# Fitting a minibinder to an MD-2-related lipid-recognition protein

How can a small helical protein cover exposed nonpolar side chains while also satisfying the polar groups and lysines beside them? That is the problem posed by this site on an MD-2-related lipid-recognition domain-containing protein from Bursaphelenchus. The binder has 65 residues and approaches the site with two helices. Every structure here, like every gain, loss or neutral effect, is computed rather than measured.

Target sequence: MKLFLLCFLATVSAFPQNVIDDVHVLEDCAFPNNTDTKFHTYNCDDNVQIQVIDAVVLNRDTQQEIYPVDVKVPLLIKLRSKNNGDPITSNKVDVELAEFSKSWVTRKCQWNSVPTFGLLKNIDGCEFAKNCPLQSGDLDLLLPLDLSKYSKILKFLTGNKAYQLKIVMKDDKNENRPISCVMAQLKFSS

Starting binder: QSEFERQLERLSERFENEMQFLEDARENADDDDEEDLEFIEEAMDKVYQEFFQKLEELIAAHAAQ

Computed backbone of the complex, before any changes:
Amino acid sequence: MKLFLLCFLATVSAFPQNVIDDVHVLEDCAFPNNTDTKFHTYNCDDNVQIQVIDAVVLNRDTQQEIYPVDVKVPLLIKLRSKNNGDPITSNKVDVELAEFSKSWVTRKCQWNSVPTFGLLKNIDGCEFAKNCPLQSGDLDLLLPLDLSKYSKILKFLTGNKAYQLKIVMKDDKNENRPISCVMAQLKFSS
Amino acid sequence: QSEFERQLERLSERFENEMQFLEDARENADDDDEEDLEFIEEAMDKVYQEFFQKLEELIAAHAAQ
């Protein structure tokens, strides 16, 4: 009994360390959509009135494009857009965060939700975006980002993974009807 | 597999992955940083609450079919 138990424990301890390390080490995922070198955006809903044509991340002070995204500089996201409907006088913004990583459930590289502790919900789009009313036709959304107010979330993000922001704008004067859906995929500087 | 079952699997997967992200954050947090540890535990509570709220909504939507 005692000798058998000792042999069993010794067998487990004698497992090759690299095999055990391979089982427990999460494999890195490749950066999708060239996000290792460039900002990537697309519309996530074709049935909403505001469609984004392109987007860039700028240093707000120099107006020069910045990538990877450095959360320590004042940022400006410029969204060249079109509002195919009536002007929107007020809106709320929800942001969902995801990382591109190996899922614990599926074991595949995929976009996995990162909790934001409710900090990125029901944001005043007029205050945040400073672009109200949202006029009909051609529309440049200039989003000054002060990420310092989200420092508790940013502390857990890394520069070695791609991240995705799902940005949904809602018309809060019309039962929170969705008016825009934008995916922004990016890399943070460390 | 029904649409309800697919939606439930997606909701459960989201919950499991979000909880694992927070568990990893807790393991990597400085043990002396009580503010960070408290933030992570509050985040876990929020993830539980959001999951059960969305689960109730999914069940209600399916029942109203």
């Amino acid at each position: 009994m005692k000798l058998f138990l000792l042999c069993f424990l010794a067998t487990v301890s004698a497992f090759p360390q690299n095999v055990i390390d391979d089982v427990h080490v999460l494999e890195d995922c490749a950066f999708p959509n060239n996000t290792d070198t460039k900002f990537h955006t697309y519309n996530c809903d074709d049935n909403v009135q505001i469609q984004v044509i392109d987007a860039v991340v700028l240093n707000r002070d120099t107006q020069q494009e910045i990538y990877p995204v450095d959360v320590k500089v004042p940022l400006l996201i410029k969204l060249r857009s079109k509002n195919n409907g009536d002007p929107i006088t007020s809106n709320k913004v929800d942001v969902e965060l995801a990382e591109f990583s190996k899922s614990w459930v599926t074991r595949k590289c995929q976009w996995n939700s990162v909790p934001t502790f409710g900090l990125l919900k029901n944001i005043d789009g007029c205050e945040f975006a400073k672009n109200c009313p949202l006029q009909s036709g051609d529309l440049d959304l200039l989003l000054p980002l002060d990420l310092s107010k989200y420092s508790k979330i940013l502390k857990f993000l890394t520069g070695n993974k791609a991240y995705q922001l799902k940005i949904v704008m809602k018309d809060d004067k019309n039962e929170n009807r969705p008016i825009s859906c934008v995916m922004a995929q990016l890399k943070f500087s460390s | 597999q029904s649409e309800f079952e697919r939606q439930l699997e997606r909701l459960s997967e989201r919950f499991e992955n979000e909880m694992q992200f927070l568990e990893d954050a807790r393991e990597n947090a400085d043990d002396d940083d009580e503010e960070d540890l408290e933030f992570i535990e509050e985040a876990m509570d929020k993830v539980y609450q959001e999951f059960f709220q969305k689960l109730e909504e999914l069940i209600a939507a399916h029942a109203a079919q």

Each trial mutates the reference, meaning the best binder so far, and is compared with it. The starting binder is the first reference.

## Trial 1: E to H at position 13, D to F at 24, F to M at 39, A to F at 43

Is binding gained or reduced with these mutations?

Result: Reduced, by prediction. In the reference, binder E13 hydrogen-bonds to target S103 and Q110, binder F39 and A43 lie against target F117, and binder D24 has no lasting partner. The variant cannot be placed reliably, so its contacts cannot show which mutation is responsible.

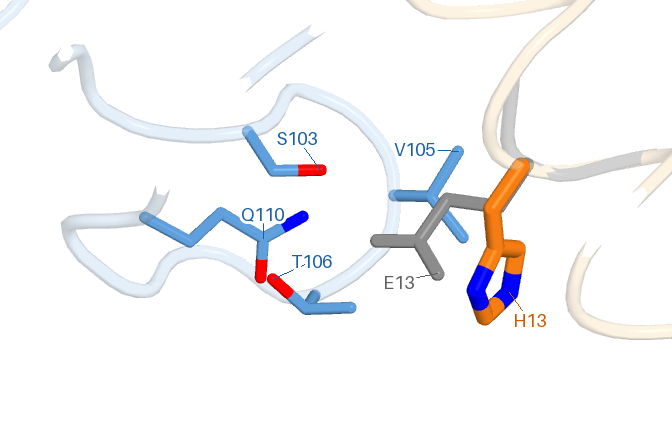
E to H at position 13, overlaid on the reference pose near target S103, V105 and Q110, with the old side chain gray, the new one orange and target residues blue. Throughout, dashed lines are the polar contacts of just the one model drawn; the text counts only contacts that most of the models share.

## Trial 2: N to R at position 28

Would you expect N to R at position 28 to loosen this binder's hold on the target?

Result: No, it tightens the predicted hold. N28, on the binder's first helix, has no stable contact, whereas arginine hydrogen-bonds to the backbone of target F156, probably thanks to its longer reach. Binder Q20 also gains bonds to the backbone of target K102 and W104, while binder E13 and N17 give up some contacts. The R28 variant becomes the reference.

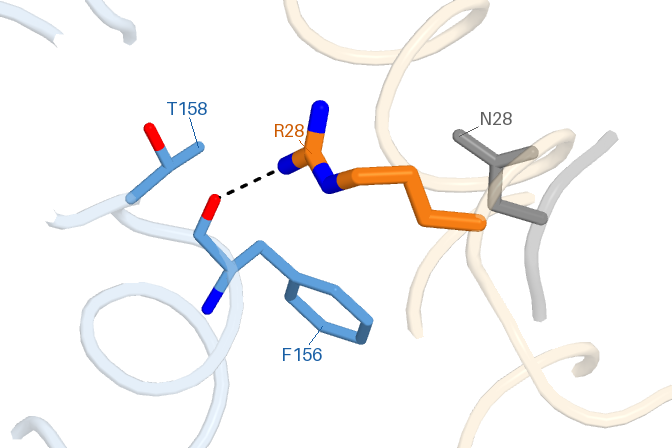
N to R at position 28, with target F156 and T158.

## Trial 3: E to D at position 13, R to D at 14, F to Y at 21, D to Q at 24

Does this combination favour binding or disfavour it?

Result: It strongly disfavours predicted binding. Binder F21 nestles among target V114, P115, I153, F156 and L157. Tyrosine bonds to the I153 backbone but loses F156 and L157, and the other new residues make little or no contact. The binder shifts, and its Q20 and R28 lose their bonds to the target backbone. Accommodating a hydroxyl may displace the ring, though that mutation is not tested alone.

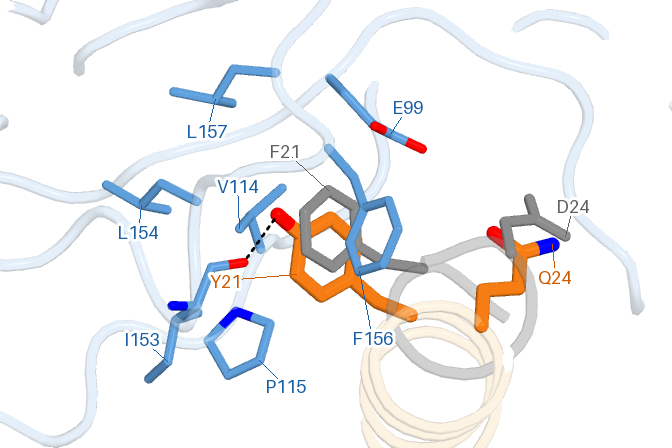
F to Y at position 21 and D to Q at 24, with target V114, P115, I153, F156 and L157.

## Trial 4: E to Q at position 13, E to D at 18, E to N at 23, D to W at 36

How do these mutations change affinity for the target?

Result: They are predicted to lower it sharply. In the reference, binder E13, E18 and E23 meet target Q110, S113 and W104 respectively, and binder D36 forms a salt bridge with target K155. Tryptophan cannot replace that charge pair, but with no dependable model of the variant complex, the cause stays open.

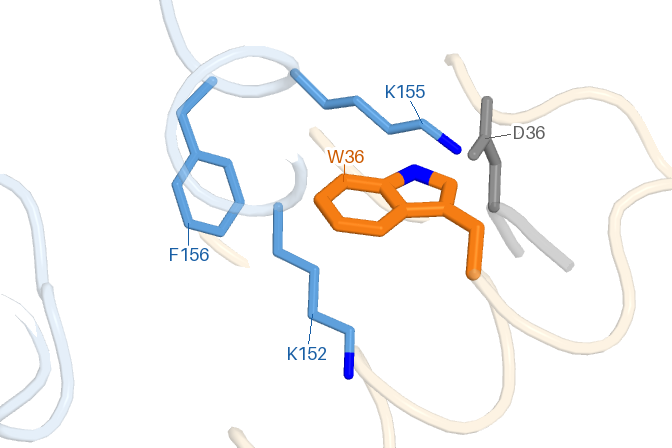
D to W at position 36, with target K152, K155 and F156.

## Trial 5: Q to E at position 20

Can you tell me whether Q to E at position 20 damages the interface?

Result: Yes, modelled binding suffers. Binder Q20 hydrogen-bonds to the backbone of target K102 and W104. Glutamate still touches and bonds to W104, but the backbone bonds disappear. A likely reason is that an amide can donate hydrogen bonds to backbone carbonyls, while a carboxylate cannot.

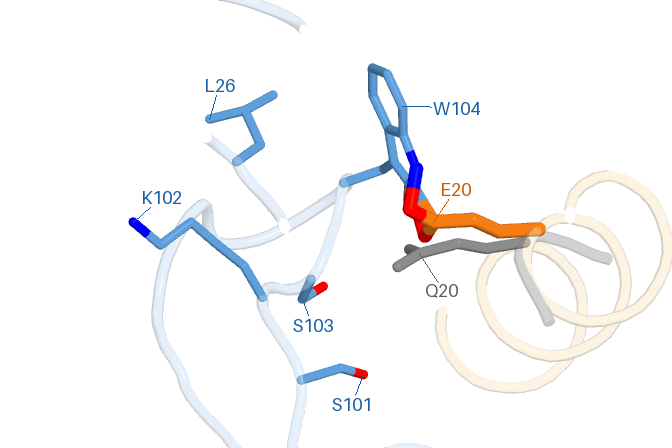
Q to E at position 20, with target K102, S103 and W104.

## Trial 6: V to M at position 47

Is binding gained or reduced with V to M at position 47?

Result: Predicted binding is reduced. Both side chains reach target P115 and F117 from the binder's second helix, so the contacts do not explain the loss. Compact valine may simply cost less to hold in place than flexible methionine.

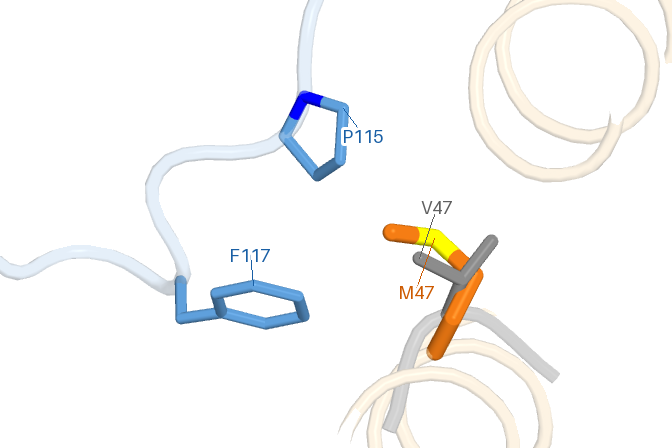
V to M at position 47, with target P115 and F117.

## Trial 7: A to D at position 25, F to A at 39, I to V at 40, A to G at 43

Would you expect this set to loosen the binder's hold?

Result: Yes, the computed hold loosens greatly. Binder A25, F39 and I40 surround target F156, and binder A43 meets target F117. The variant finds no reliable placement. Trimming nonpolar surface while putting a charge beside an aromatic ring plausibly undermines this patch.

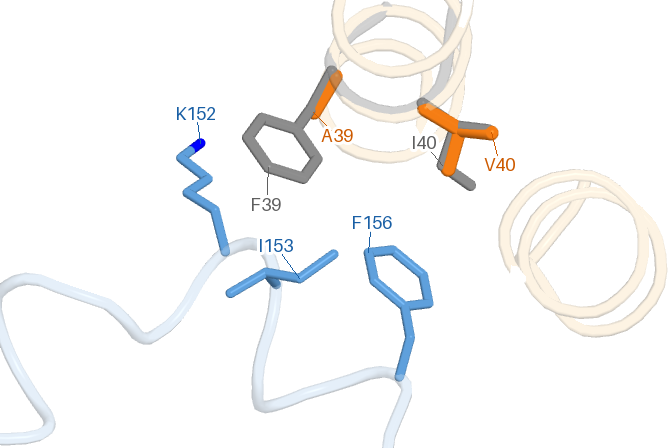
F to A at position 39 and I to V at 40, overlaid on the reference pose near target K152, I153 and F156.

## Trial 8: F to E at position 21

Does F to E at position 21 favour binding or disfavour it?

Result: It heavily disfavours binding in the prediction. The binder's ring occupies the nonpolar patch around target V114, P115 and L157, and with glutamate no convincing complex forms. This lone mutation suggests that F21 is an anchor, in a place where burying a charge is costly.

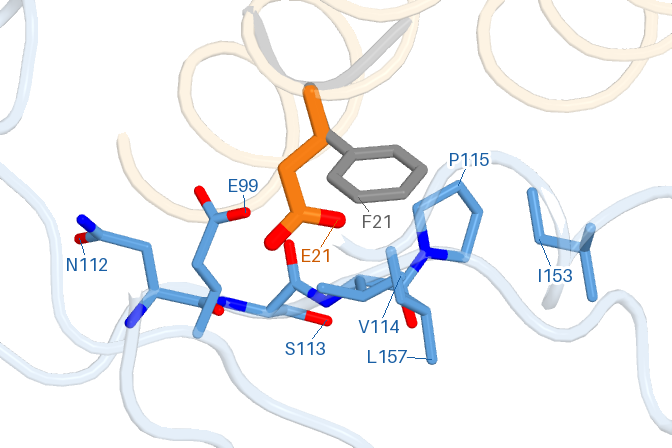
F to E at position 21, overlaid on the reference pose near target E99, V114, P115, I153 and L157.

## Trial 9: E to D at position 18

How does E to D at position 18 change affinity for the target?

Result: Predicted affinity falls steeply. Binder E18 hydrogen-bonds to target S113 and rests against S113 and P115, while the variant's placement is uncertain. Aspartate keeps the charge but is a methylene shorter, so reach appears to matter. This mutation may also have contributed to the loss in trial 4.

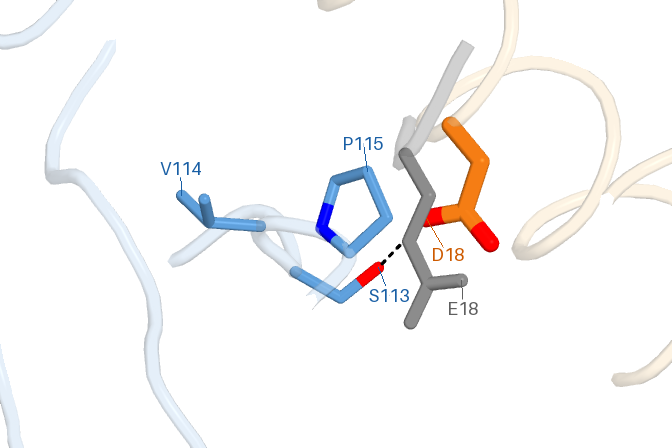
E to D at position 18, with target S113, V114 and P115.

## Trial 10: E to D at position 18, R to Q at 28, D to W at 36, V to L at 47

Can you tell me whether these mutations damage the interface?

Result: Yes, binding is expected to suffer badly. The replaced residues supply hydrogen bonds to target S113 and F156, the salt bridge to K155, and packing against P115 and F117. The new contacts cannot be established. Since aspartate at binder position 18 is very harmful alone, this says little about the other mutations.

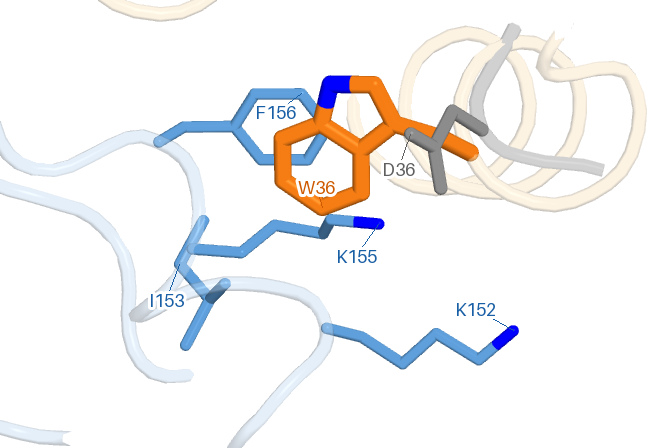
D to W at position 36, overlaid on the reference pose near target K152, K155 and F156.

## Trial 11: N to R at position 17, F to H at 21, E to S at 23, E to K at 50

Is binding gained or reduced with this combination?

Result: Greatly reduced, as modelled. In the reference, binder N17 bonds to target S103 and N112, binder E23 leans on target W104, and binder E50 grazes target F117. No trustworthy arrangement emerges for the variant. A smaller, more polar ring in place of binder F21 is a plausible cause, but is not isolated.

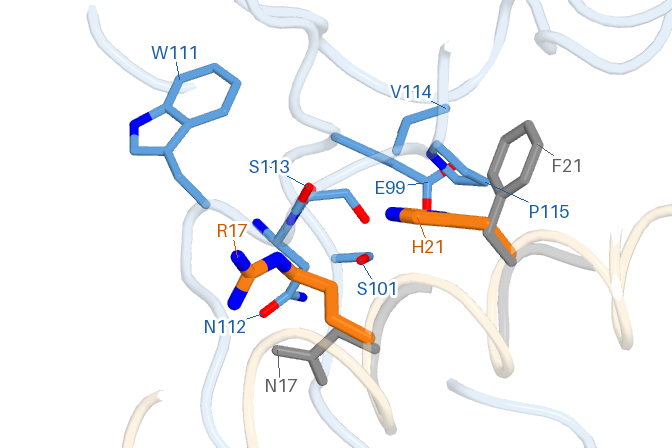
F to H at position 21 and N to R at 17, overlaid on the reference pose near target E99, N112, V114 and P115.

## Trial 12: I to Y at position 40

Would you expect I to Y at position 40 to loosen the binder's hold?

Result: Yes, the predicted hold loosens. Tyrosine keeps isoleucine's contact with target F156 and adds a hydrogen bond to the backbone of target K152. Binder E13 and N17 gain contacts too, but binder F21 loses target F156 and binder Q20 loses its backbone bonds. The larger ring seems to disturb the fit elsewhere.

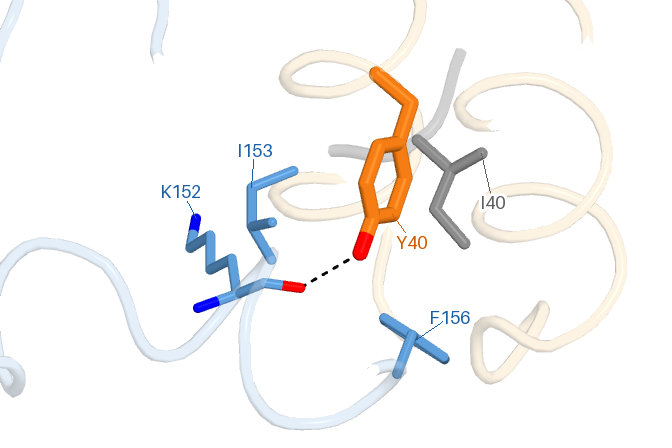
I to Y at position 40, with target K152, I153 and F156.

## Trial 13: N to Q at position 17

Does N to Q at position 17 favour binding or disfavour it?

Result: It favours predicted binding. Asparagine bonds to target S103 and N112, whereas glutamine lies along N112 and S113 and bonds to both the backbone and side chain of S113. The extra length may position the amide better. Binder R14 gains a salt bridge to target E96, although binder E13 and E18 lose hydrogen bonds. Q17 joins R28 in the reference.

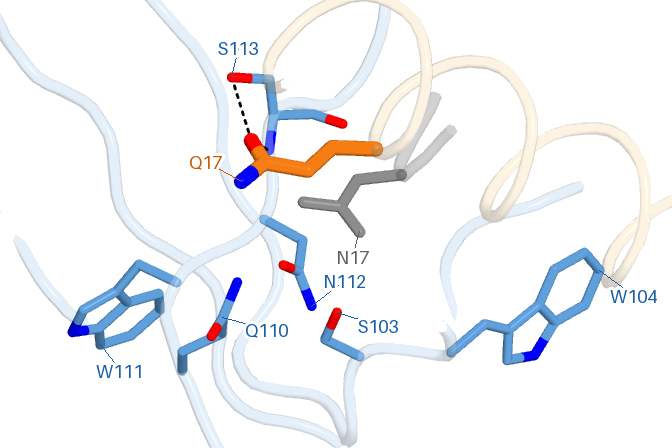
N to Q at position 17, with target S103, N112 and S113.

## Trial 14: A to K at position 25

How does A to K at position 25 change affinity for the target?

Result: It lowers computed affinity by a wide margin. Binder A25 sits against target F156, and the lysine variant has no well-defined bound position. There is probably too little room here for a long, charged side chain.

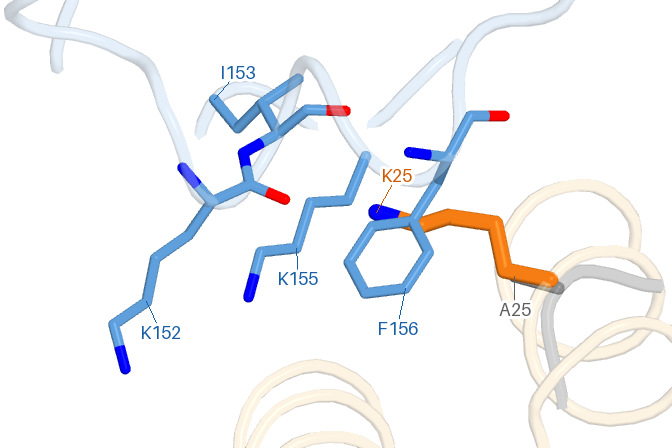
A to K at position 25, overlaid on the reference pose near target K152, K155 and F156.

## Trial 15: E to A at position 38

Can you tell me whether E to A at position 38 damages the interface?

Result: No, predicted binding holds about level. Neither residue makes sustained contact with the target from this spot on the second helix. Binder D24 comes near the similarly charged target E99, without evident cost. The mutation is not kept.

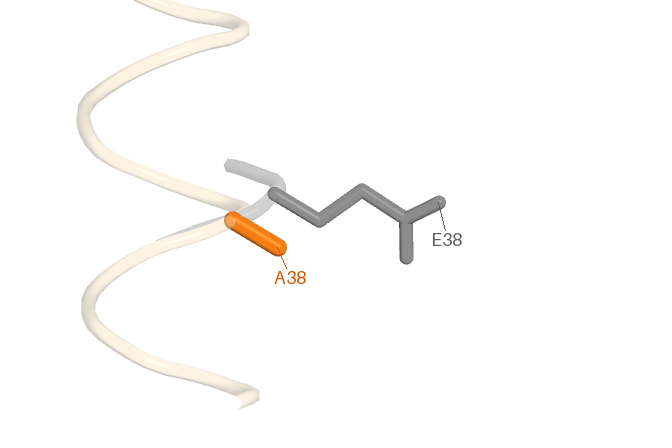
E to A at position 38, with no target residue near enough to draw.

## Trial 16: E to T at position 13, E to Q at 18, F to D at 39, A to M at 43

Is binding gained or reduced with these mutations?

Result: Gained, by prediction. Where binder F39 only rests against target K152 and F156, aspartate keeps those contacts and forms salt bridges with target K152 and K155. Binder E42 also pairs with K152. Binder M43 spans target F117 and F156, whereas alanine reaches only F117.

Binder Q18 restores a hydrogen bond to target S113 and adds contact with V114, while binder position 13 stays unengaged. Better charge matching and fuller packing may both help, but no single mutation can take the credit. All four enter the reference.

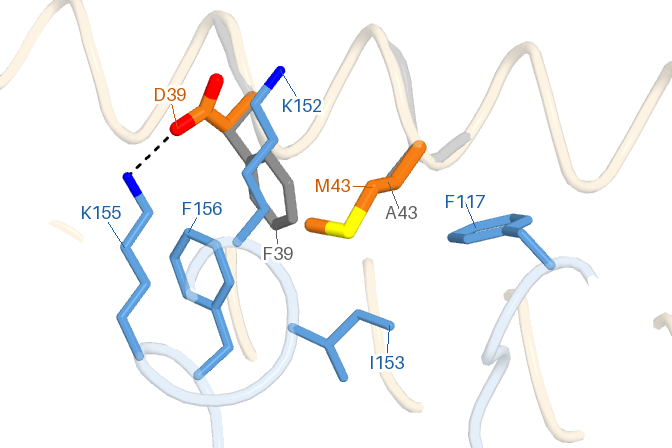
F to D at position 39 and A to M at 43, with the old binder overlaid on the new pose near target F117, K152, K155 and F156.

## Trial 17: E to F at position 23

Would you expect E to F at position 23 to loosen the binder's hold?

Result: No, the modelled hold is essentially unchanged. Phenylalanine keeps glutamate's contact with target W104 and also reaches target F8, but the added aromatic contact brings no clear benefit. The reference keeps E23.

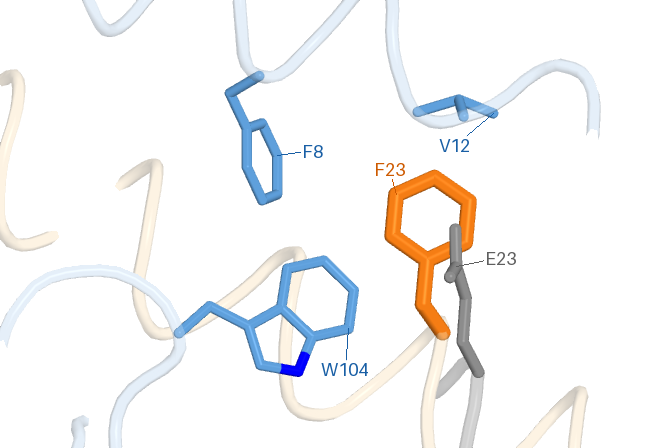
E to F at position 23, with target F8, V12 and W104.

## Trial 18: R to Q at position 14

Does R to Q at position 14 favour binding or disfavour it?

Result: Neither, the prediction suggests. Both residues merely brush target S113, and the arginine's salt bridge to target E96 is already absent from this reference. A new contact between binder F51 and target L9 makes no apparent difference. R14 stays.

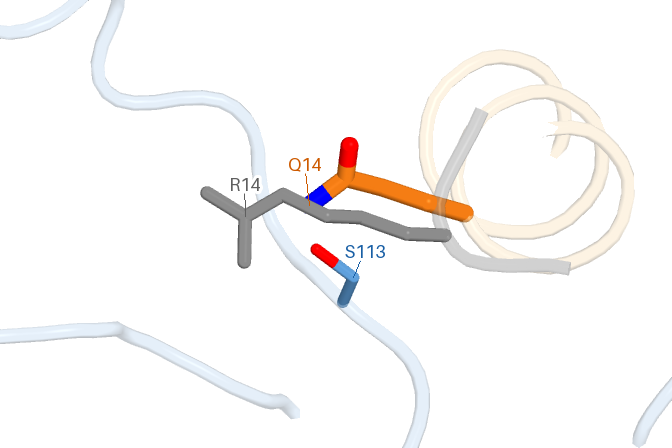
R to Q at position 14, with target S113.

## What does this target want from a binder?

The best design is that of trial 16, carrying T13, Q17, Q18, R28, D39 and M43. It is predicted to bind far better than the start, and its interface is modelled with confidence.

Final binder: QSEFERQLERLSTRFEQQMQFLEDARERADDDDEEDLEDIEEMMDKVYQEFFQKLEELIAAHAAQ

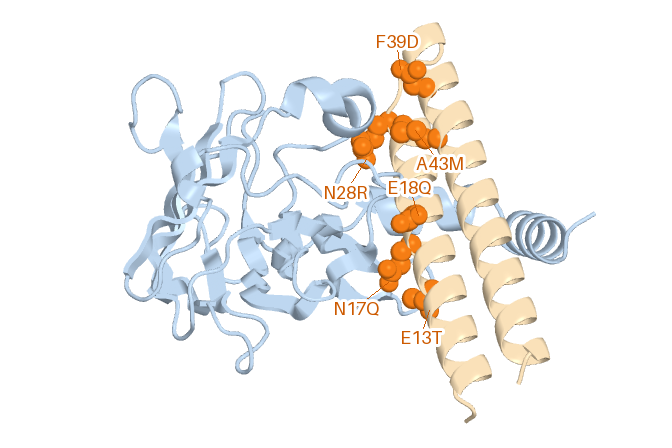
The final complex, with the target pale blue, the binder pale orange and side chains that differ from the start as orange spheres.

On the binder's first helix, the predictions favour phenylalanine at position 21 against target V114, P115, F156 and L157, and a small alanine at 25. Around them, glutamines at 17, 18 and 20 bond to target N112, S113 and the backbone of K102 and W104, while arginine at 28 reaches the backbone of target F156.

On the second helix, they favour nonpolar I40, M43 and V47 over target F156, F117 and P115, with acidic D36, D39 and E42 facing target K152 and K155. Support for binder Q18, D39 and M43 comes only as a group, and for D36 and E42 mainly from their modelled contacts. Binder positions 14, 23 and 38 tolerate the single mutations tried.

The predictions argue against glutamate at binder position 20 or 21, a shorter acid at 18, lysine at 25, tyrosine at 40 and methionine at 47. An added contact seems worth little if it unsettles the aromatic anchor or the hydrogen bonds to the target's backbone.